Designing a minibinder for bacteriophage lambda head decoration protein D

This site on protein D is made of loops that mix exposed backbone and polar side chains with small hydrophobic patches. The chemical problem is to cover the greasy parts while giving partners to the polar groups that lose their water.

Target sequence: MAAMSDYLENALLNATLRGQAWVAPATVYLALYTADPTDAKTGTEVSGGAYVRQTITFNAPANGVAVSSADVLFPIASASWGTVTHIGILDAATEGNLLYHGALTNTKTIASADQLKIAAGDVSITLA

Starting binder, 64 residues: DLPTIYINLTKLKDYYRLQLIEEVKGKGTMLEDATFKTEEDAYRRMMEAAMEYPDAIIKFRTYN

Modelled complex:
Amino acid sequence: MAAMSDYLENALLNATLRGQAWVAPATVYLALYTADPTDAKTGTEVSGGAYVRQTITFNAPANGVAVSSADVLFPIASASWGTVTHIGILDAATEGNLLYHGALTNTKTIASADQLKIAAGDVSITLA
Amino acid sequence: DLPTIYINLTKLKDYYRLQLIEEVKGKGTMLEDATFKTEEDAYRRMMEAAMEYPDAIIKFRTYN
Repeated sequence: MAAMSDYLENALLNATLRGQAWVAPATVYLALYTADPTDAKTGTEVSGGAYVRQTITFNAPANGVAVSSADVLFPIASASWGTVTHIGILDAATEGNLLYHGALTNTKTIASADQLKIAAGDVSITLA
Repeated sequence: DLPTIYINLTKLKDYYRLQLIEEVKGKGTMLEDATFKTEEDAYRRMMEAAMEYPDAIIKFRTYN
């Protein structure tokens, strides 16, 4: 399940109802979390062990659904990343604003030497 | 603390992907994200990159 962050909700309401332009990020990033990031960009993002956010691309949306268009490959973990329970989509490689977040259907424990690949189509964002 | 530079090479079906990652105090930054058609070119870049950071801890991670 995916949810919009508070940042994005406010940005879209300002843009659609208050005439305040929102500038779309040129690139968005997939981040892994061991605790729910929540709408307010709290929670625990993976750190260490060669972890770094990865760029992610999406197909054009249809009927309010956008799906990832290419595989996302994280580096080989050089130390345990823990149990990944959630993902986030952010507008920067580091820091930045959370745009969307959601729980994984199945959690993934990433041990040292494991490598996580998220296949094209496996990240789906639905606005209803 | 000294930075760690991970030189991560993944073999994919039709190409090789090199991810060069600097990590300081648990925070990772992608320094380079490149693809190569041949293993030879990928390894050449890996060895070059290792020499570019003489004051860093270098760790190679190849194929999974």

All structures and binding changes here are computed, not measured. Each mutant is made from, and compared with, the reference: the best design so far, initially the starting binder.

Mutant 1. True or false: with N to Q at position 8, the binder no longer binds as well as the reference. Result: True, it is predicted to bind less well. N8, in the binder's first strand, packs against target P75 and I76. Q lengthens the same amide by one carbon, but the mutant cannot be placed reliably, so contacts offer no explanation.

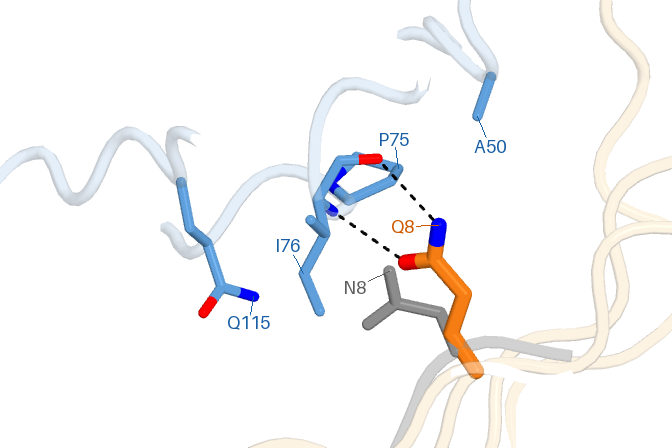
N to Q at position 8 near target P75 and I76, with the old side chain gray, the new one orange and target residues blue. Throughout, dashed lines are the polar contacts of just the one model drawn; a bond that most other predictions lack is treated as absent in the text.

Mutant 2. If the binder carries R to G at position 61, does binding get stronger? Result: No, it is predicted to weaken. R61, in strand 4, rests against target I76 and hydrogen-bonds to target S78. The mutant's placement is uncertain, but glycine has no side chain for either job and may also loosen the strand.

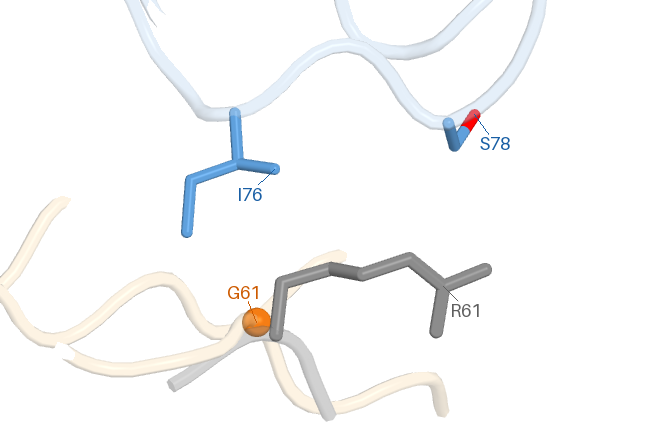
R to G at position 61, with target I76 and S78.

Mutant 3. Say whether Q to R at position 19 raises binding. Result: It doesn't; predicted binding falls sharply. Q19, in strand 2, hydrogen-bonds to target Q54. No dependable complex emerges with arginine, whose bulky, charged tip may be hard to accommodate so near target P75.

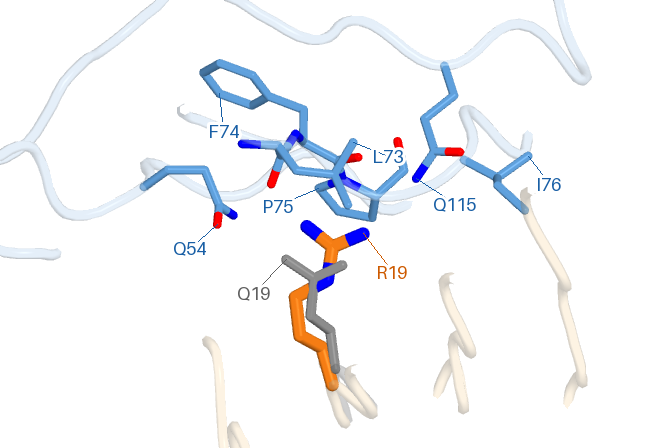
Q to R at position 19, laid onto the earlier pose near target Q54 and P75.

Mutant 4. With G to N at position 26, does the binder become less sticky toward the target? Result: No, it is modelled as about equally sticky. This binder loop residue keeps its backbone-to-backbone hydrogen bond with target G48. The new side chain touches target S47 and G48, to no evident benefit.

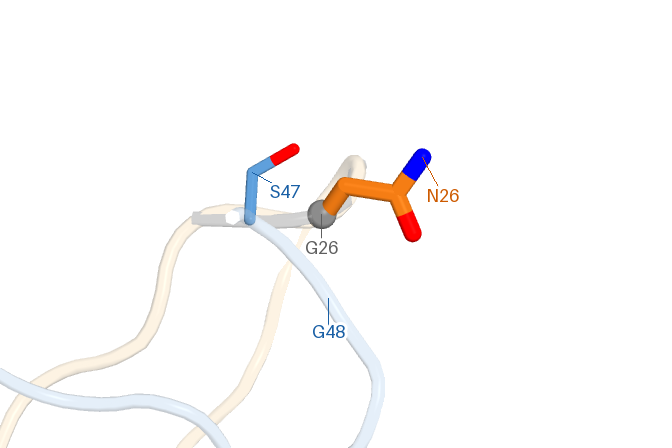
G to N at position 26, with target S47 and G48.

Mutant 5. How do R to Q at position 17, Q to M at position 19 and K to Q at position 27 affect recognition of the target? Result: Predicted recognition suffers badly. In the reference, binder R17 and Q19 hydrogen-bond to target Q54, R17 also bonds to the target L73 backbone, and K27 forms a salt bridge with target E95. The mutant has no reliable placement, and no single mutation can be blamed.

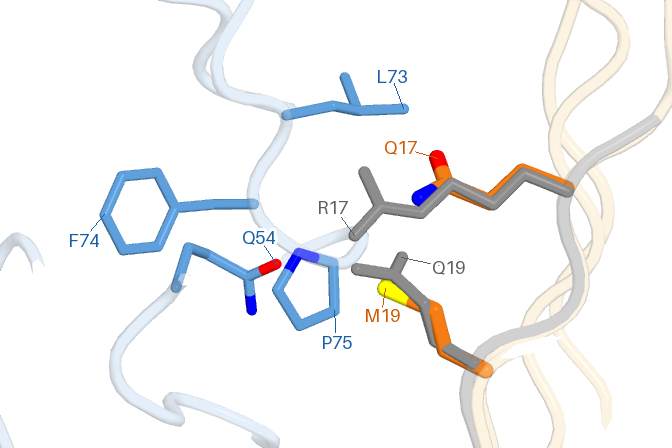
R to Q at position 17 and Q to M at position 19, laid onto the earlier pose near target Q54, L73 and P75.

Mutant 6. True or false: with Q to M at position 19 alone, the binder no longer binds as well as the reference. Result: False; it is predicted to bind better. M19 trades the hydrogen bond to target Q54 for packing against target P75, whose nonpolar ring plausibly suits a long, flexible, hydrophobic partner. Binder N8 also gains a hydrogen bond to the target I76 backbone, and binder I21 reaches target A50. Mutant 5's loss therefore probably involves position 17, position 27 or both. M19 is carried forward in the new reference.

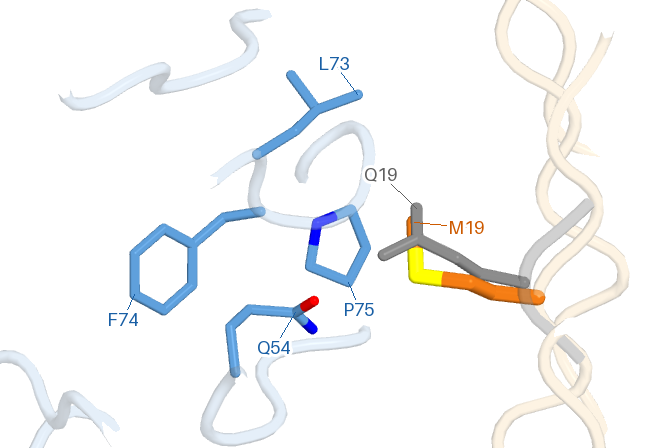
Q to M at position 19, with target Q54 and P75.

Mutant 7. If the binder carries T to A at position 10, does binding get stronger? Result: No, it is predicted to weaken greatly. T10, in strand 1, packs against target L73 and hydrogen-bonds to target Q115. Alanine only grazes them, suggesting that threonine's pairing of methyl and hydroxyl suits this mixed surface.

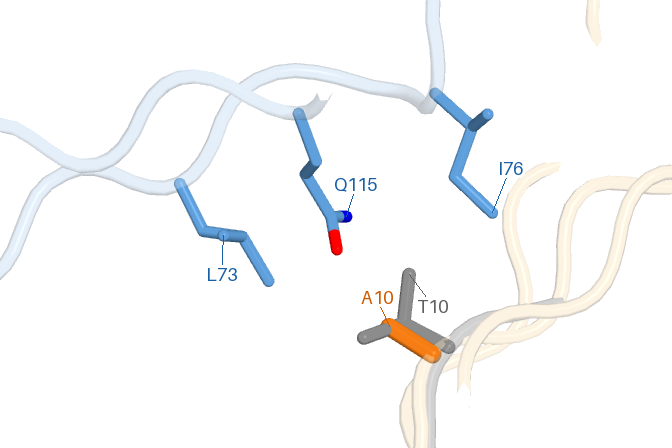
T to A at position 10, with target L73 and Q115.

Mutant 8. Say whether G to I at position 28 raises binding. Result: It doesn't; predicted binding drops steeply. G28, in strand 3, just brushes target Y51, V52 and T94. The mutant finds no convincing position on the target, perhaps because a branched side chain has no room here.

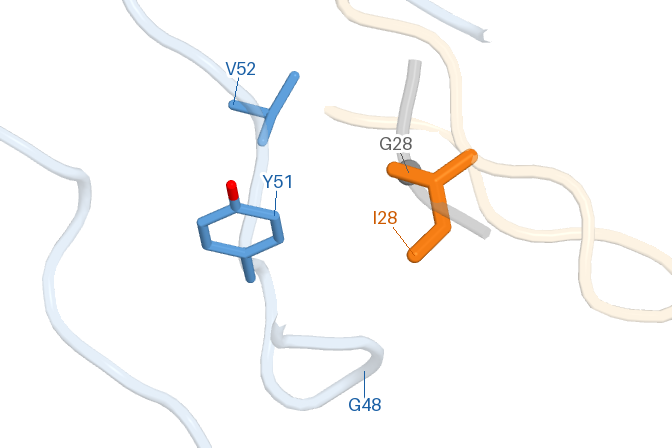
G to I at position 28, laid onto the earlier pose near target Y51 and V52.

Mutant 9. With M to E at position 30, does the binder become less sticky? Result: Yes, much less sticky in the prediction. M30, in strand 3, lies against target V52. The new arrangement is uncertain, but a carboxylate beside valine would probably shed water without gaining a partner.

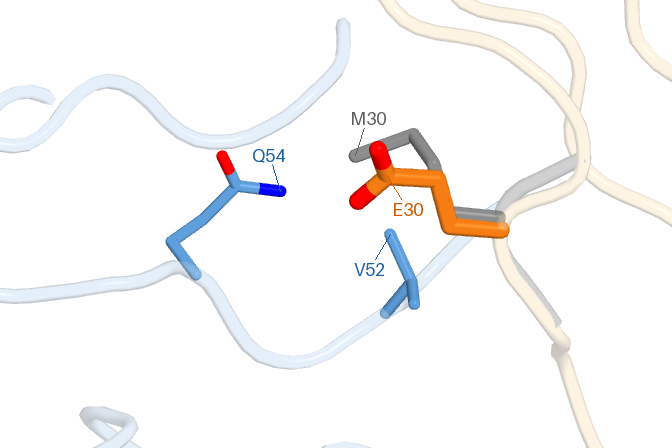
M to E at position 30, laid onto the earlier pose near target V52 and Q54.

Mutant 10. What do N to L at position 8, M to Y at position 30 and R to I at position 61 do to recognition? Result: Predicted recognition suffers greatly. Binder N8 and R61 contact target I76, and M30 contacts target V52. Leucine cannot make N8's side-chain hydrogen bonds, but with three mutations and no trustworthy complex, the cause remains open.

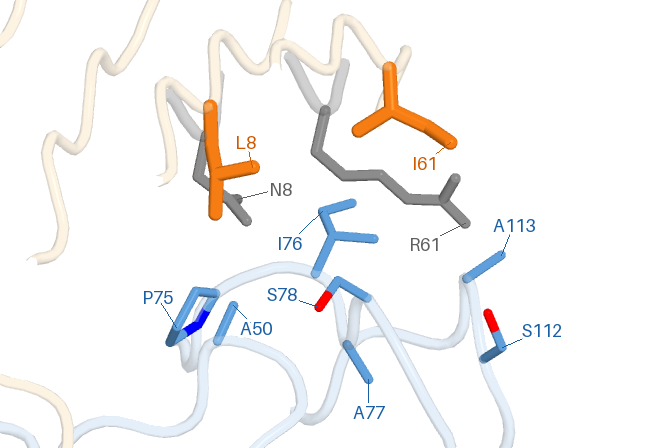
N to L at position 8 and R to I at position 61, with target P75, I76 and S78.

Mutant 11. True or false: with E to P at position 23, the binder no longer binds as well as the reference. Result: True, it is predicted to bind far less well. E23, in strand 2, packs against target G48 and hydrogen-bonds to the backbone of target G49 and A50. The mutant cannot be placed with confidence; proline lacks the carboxylate and may also distort the strand.

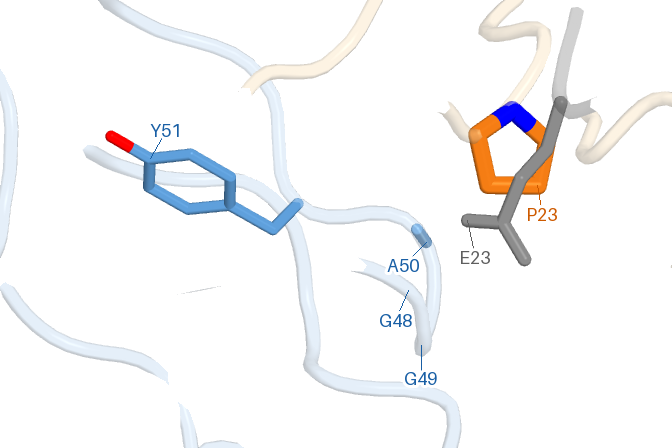
E to P at position 23, laid onto the earlier pose near target G48, G49 and A50.

Mutant 12. If the binder carries M to F at position 19, I to T at position 21 and E to Y at position 23, does binding get stronger? Result: No, it is predicted to become much weaker. These strand 2 residues cover target P75, V52 and the G48 to A50 loop. No reliable complex emerges. Added aromatic bulk, lost hydrophobic surface and lost hydrogen bonds could each contribute.

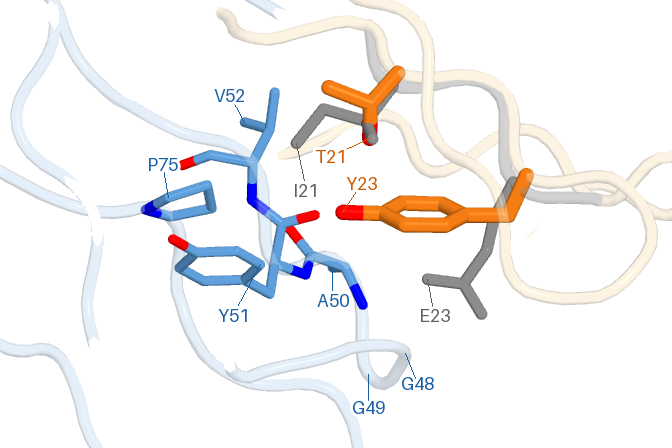
I to T at position 21 and E to Y at position 23, laid onto the earlier pose near target G48, A50, V52 and P75.

Mutant 13. Say whether N to Q at position 8, G to K at position 26 and F to M at position 60 together raise binding. Result: They do, in the prediction. Q8 keeps the packing and backbone hydrogen bond at target I76. K26 keeps the backbone bond to target G48 and adds packing against target S47 and G48. Binder position 60 has no steady target contact before or after, while binder Y6 gains a hydrogen bond to target S78. Credit cannot be divided, and Q8's loss in mutant 1 suggests that context matters. All three mutations enter the reference.

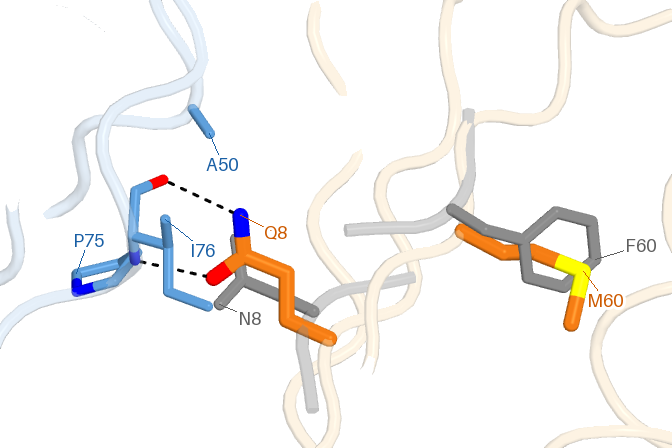
N to Q at position 8 and F to M at position 60, with target A50, P75 and I76.

Mutant 14. With M to E at position 19, K to A at position 26 and M to L at position 30, does the binder become less sticky? Result: Yes, it is modelled as far less sticky. E19 still touches target P75, A26 keeps only the backbone bond, and L30 packs against target V52, which M30 only skims in this reference. Binder Q8 loses its packing on target I76, and binder T10 its bond to target Q115. Charge against proline is a plausible cause, though not an isolated one.

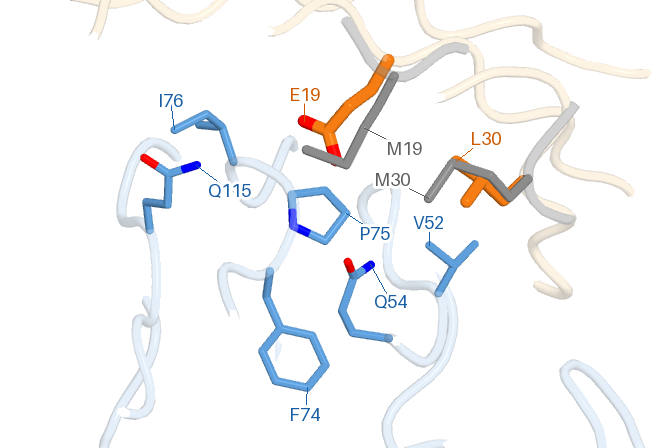
M to E at position 19 and M to L at position 30, with target V52, Q54 and P75.

Mutant 15. How does K to L at position 59 affect recognition? Result: Predicted recognition improves greatly. K59, in strand 4, makes no lasting target contact, whereas L59 packs against target I76 and S78, probably extending the hydrophobic cover over I76. Binder T10 and R61 also gain packing against target Q115, and R61 hydrogen-bonds to the target A113 backbone. L59 joins the reference.

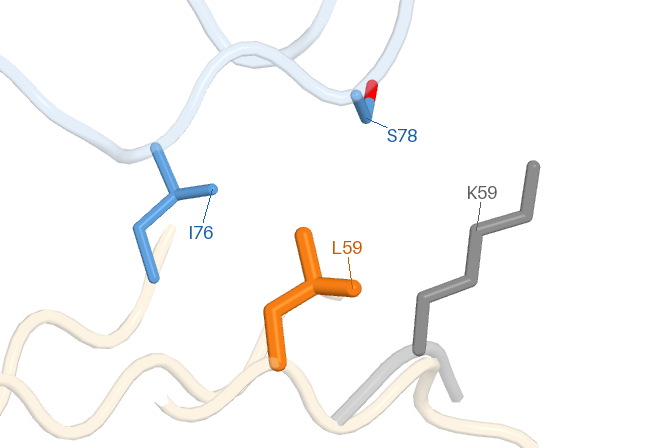
K to L at position 59 beside target I76 and S78, with the old binder laid onto the new pose.

Mutant 16. True or false: with R to W at position 17, the binder no longer binds as well as the reference. Result: True, it is predicted to bind less well. R17, in strand 2, hydrogen-bonds to target Q54 and the L73 backbone. W17 only packs against L73, which apparently does not repay the lost bonds.

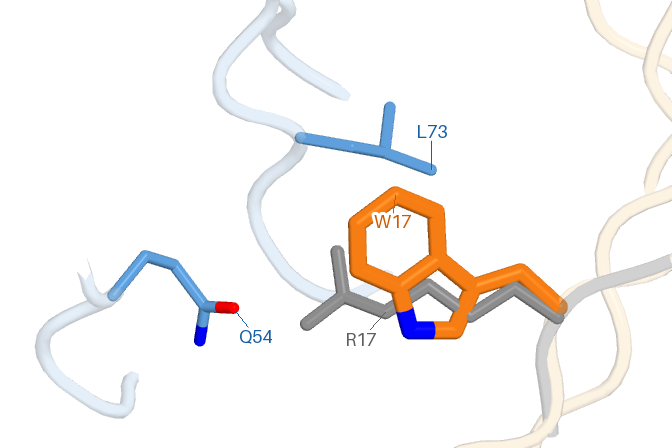
R to W at position 17, with target Q54 and L73.

Mutant 17. If the binder carries M to T at position 19, does binding get stronger? Result: No, it is predicted to weaken sharply. The mutant's placement is unreliable, but short, branched threonine probably cannot cover target P75 as M19 does.

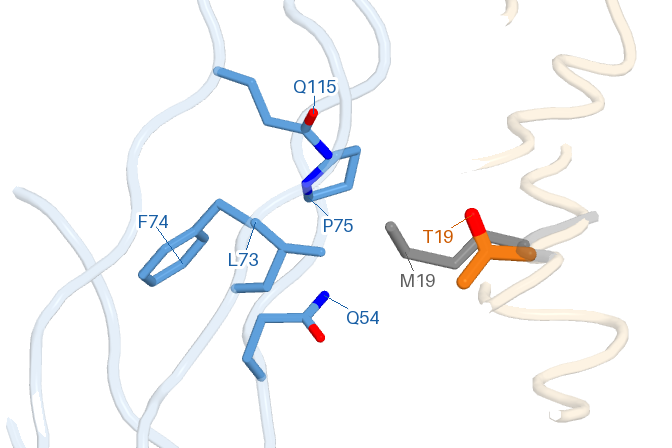
M to T at position 19, laid onto the earlier pose near target Q54 and P75.

The best design overall is mutant 15, which carries Q8, M19, K26, L59 and M60. It has a confidently modelled interface and is predicted to bind far better than the start.

Final sequence: DLPTIYIQLTKLKDYYRLMLIEEVKKKGTMLEDATFKTEEDAYRRMMEAAMEYPDAIILMRTYN

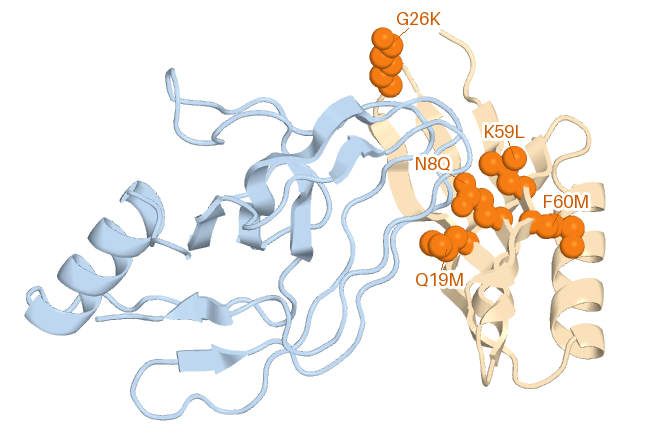
The final complex, with the target pale blue, the binder pale orange and side chains that differ from the start as orange spheres.

The predictions favor a hydrophobic centre with hydrogen bonds around it. At the centre, they favor flexible methionine at binder position 19 against target P75 and leucine at 59 against target I76. Binder I21 covers target V52 and P75, and Y6, L12 and Y63 add packing, though none of these is tested alone.

Around that centre, they favor threonine at binder position 10 for target L73 and Q115, arginine at 17 for target Q54 and the L73 backbone, glutamate at 23 for the target G49 and A50 backbone, and arginine at 61 for target I76, A113 and Q115. An amide at 8 serves the target I76 backbone, with its best length depending on context. Position 26 bonds through its backbone and tolerates different side chains.

The predictions disfavor charged or short side chains at binder position 19, bulk at 28, an acid at 30, proline at 23, and giving up the polar side chains at 10, 17 and 61.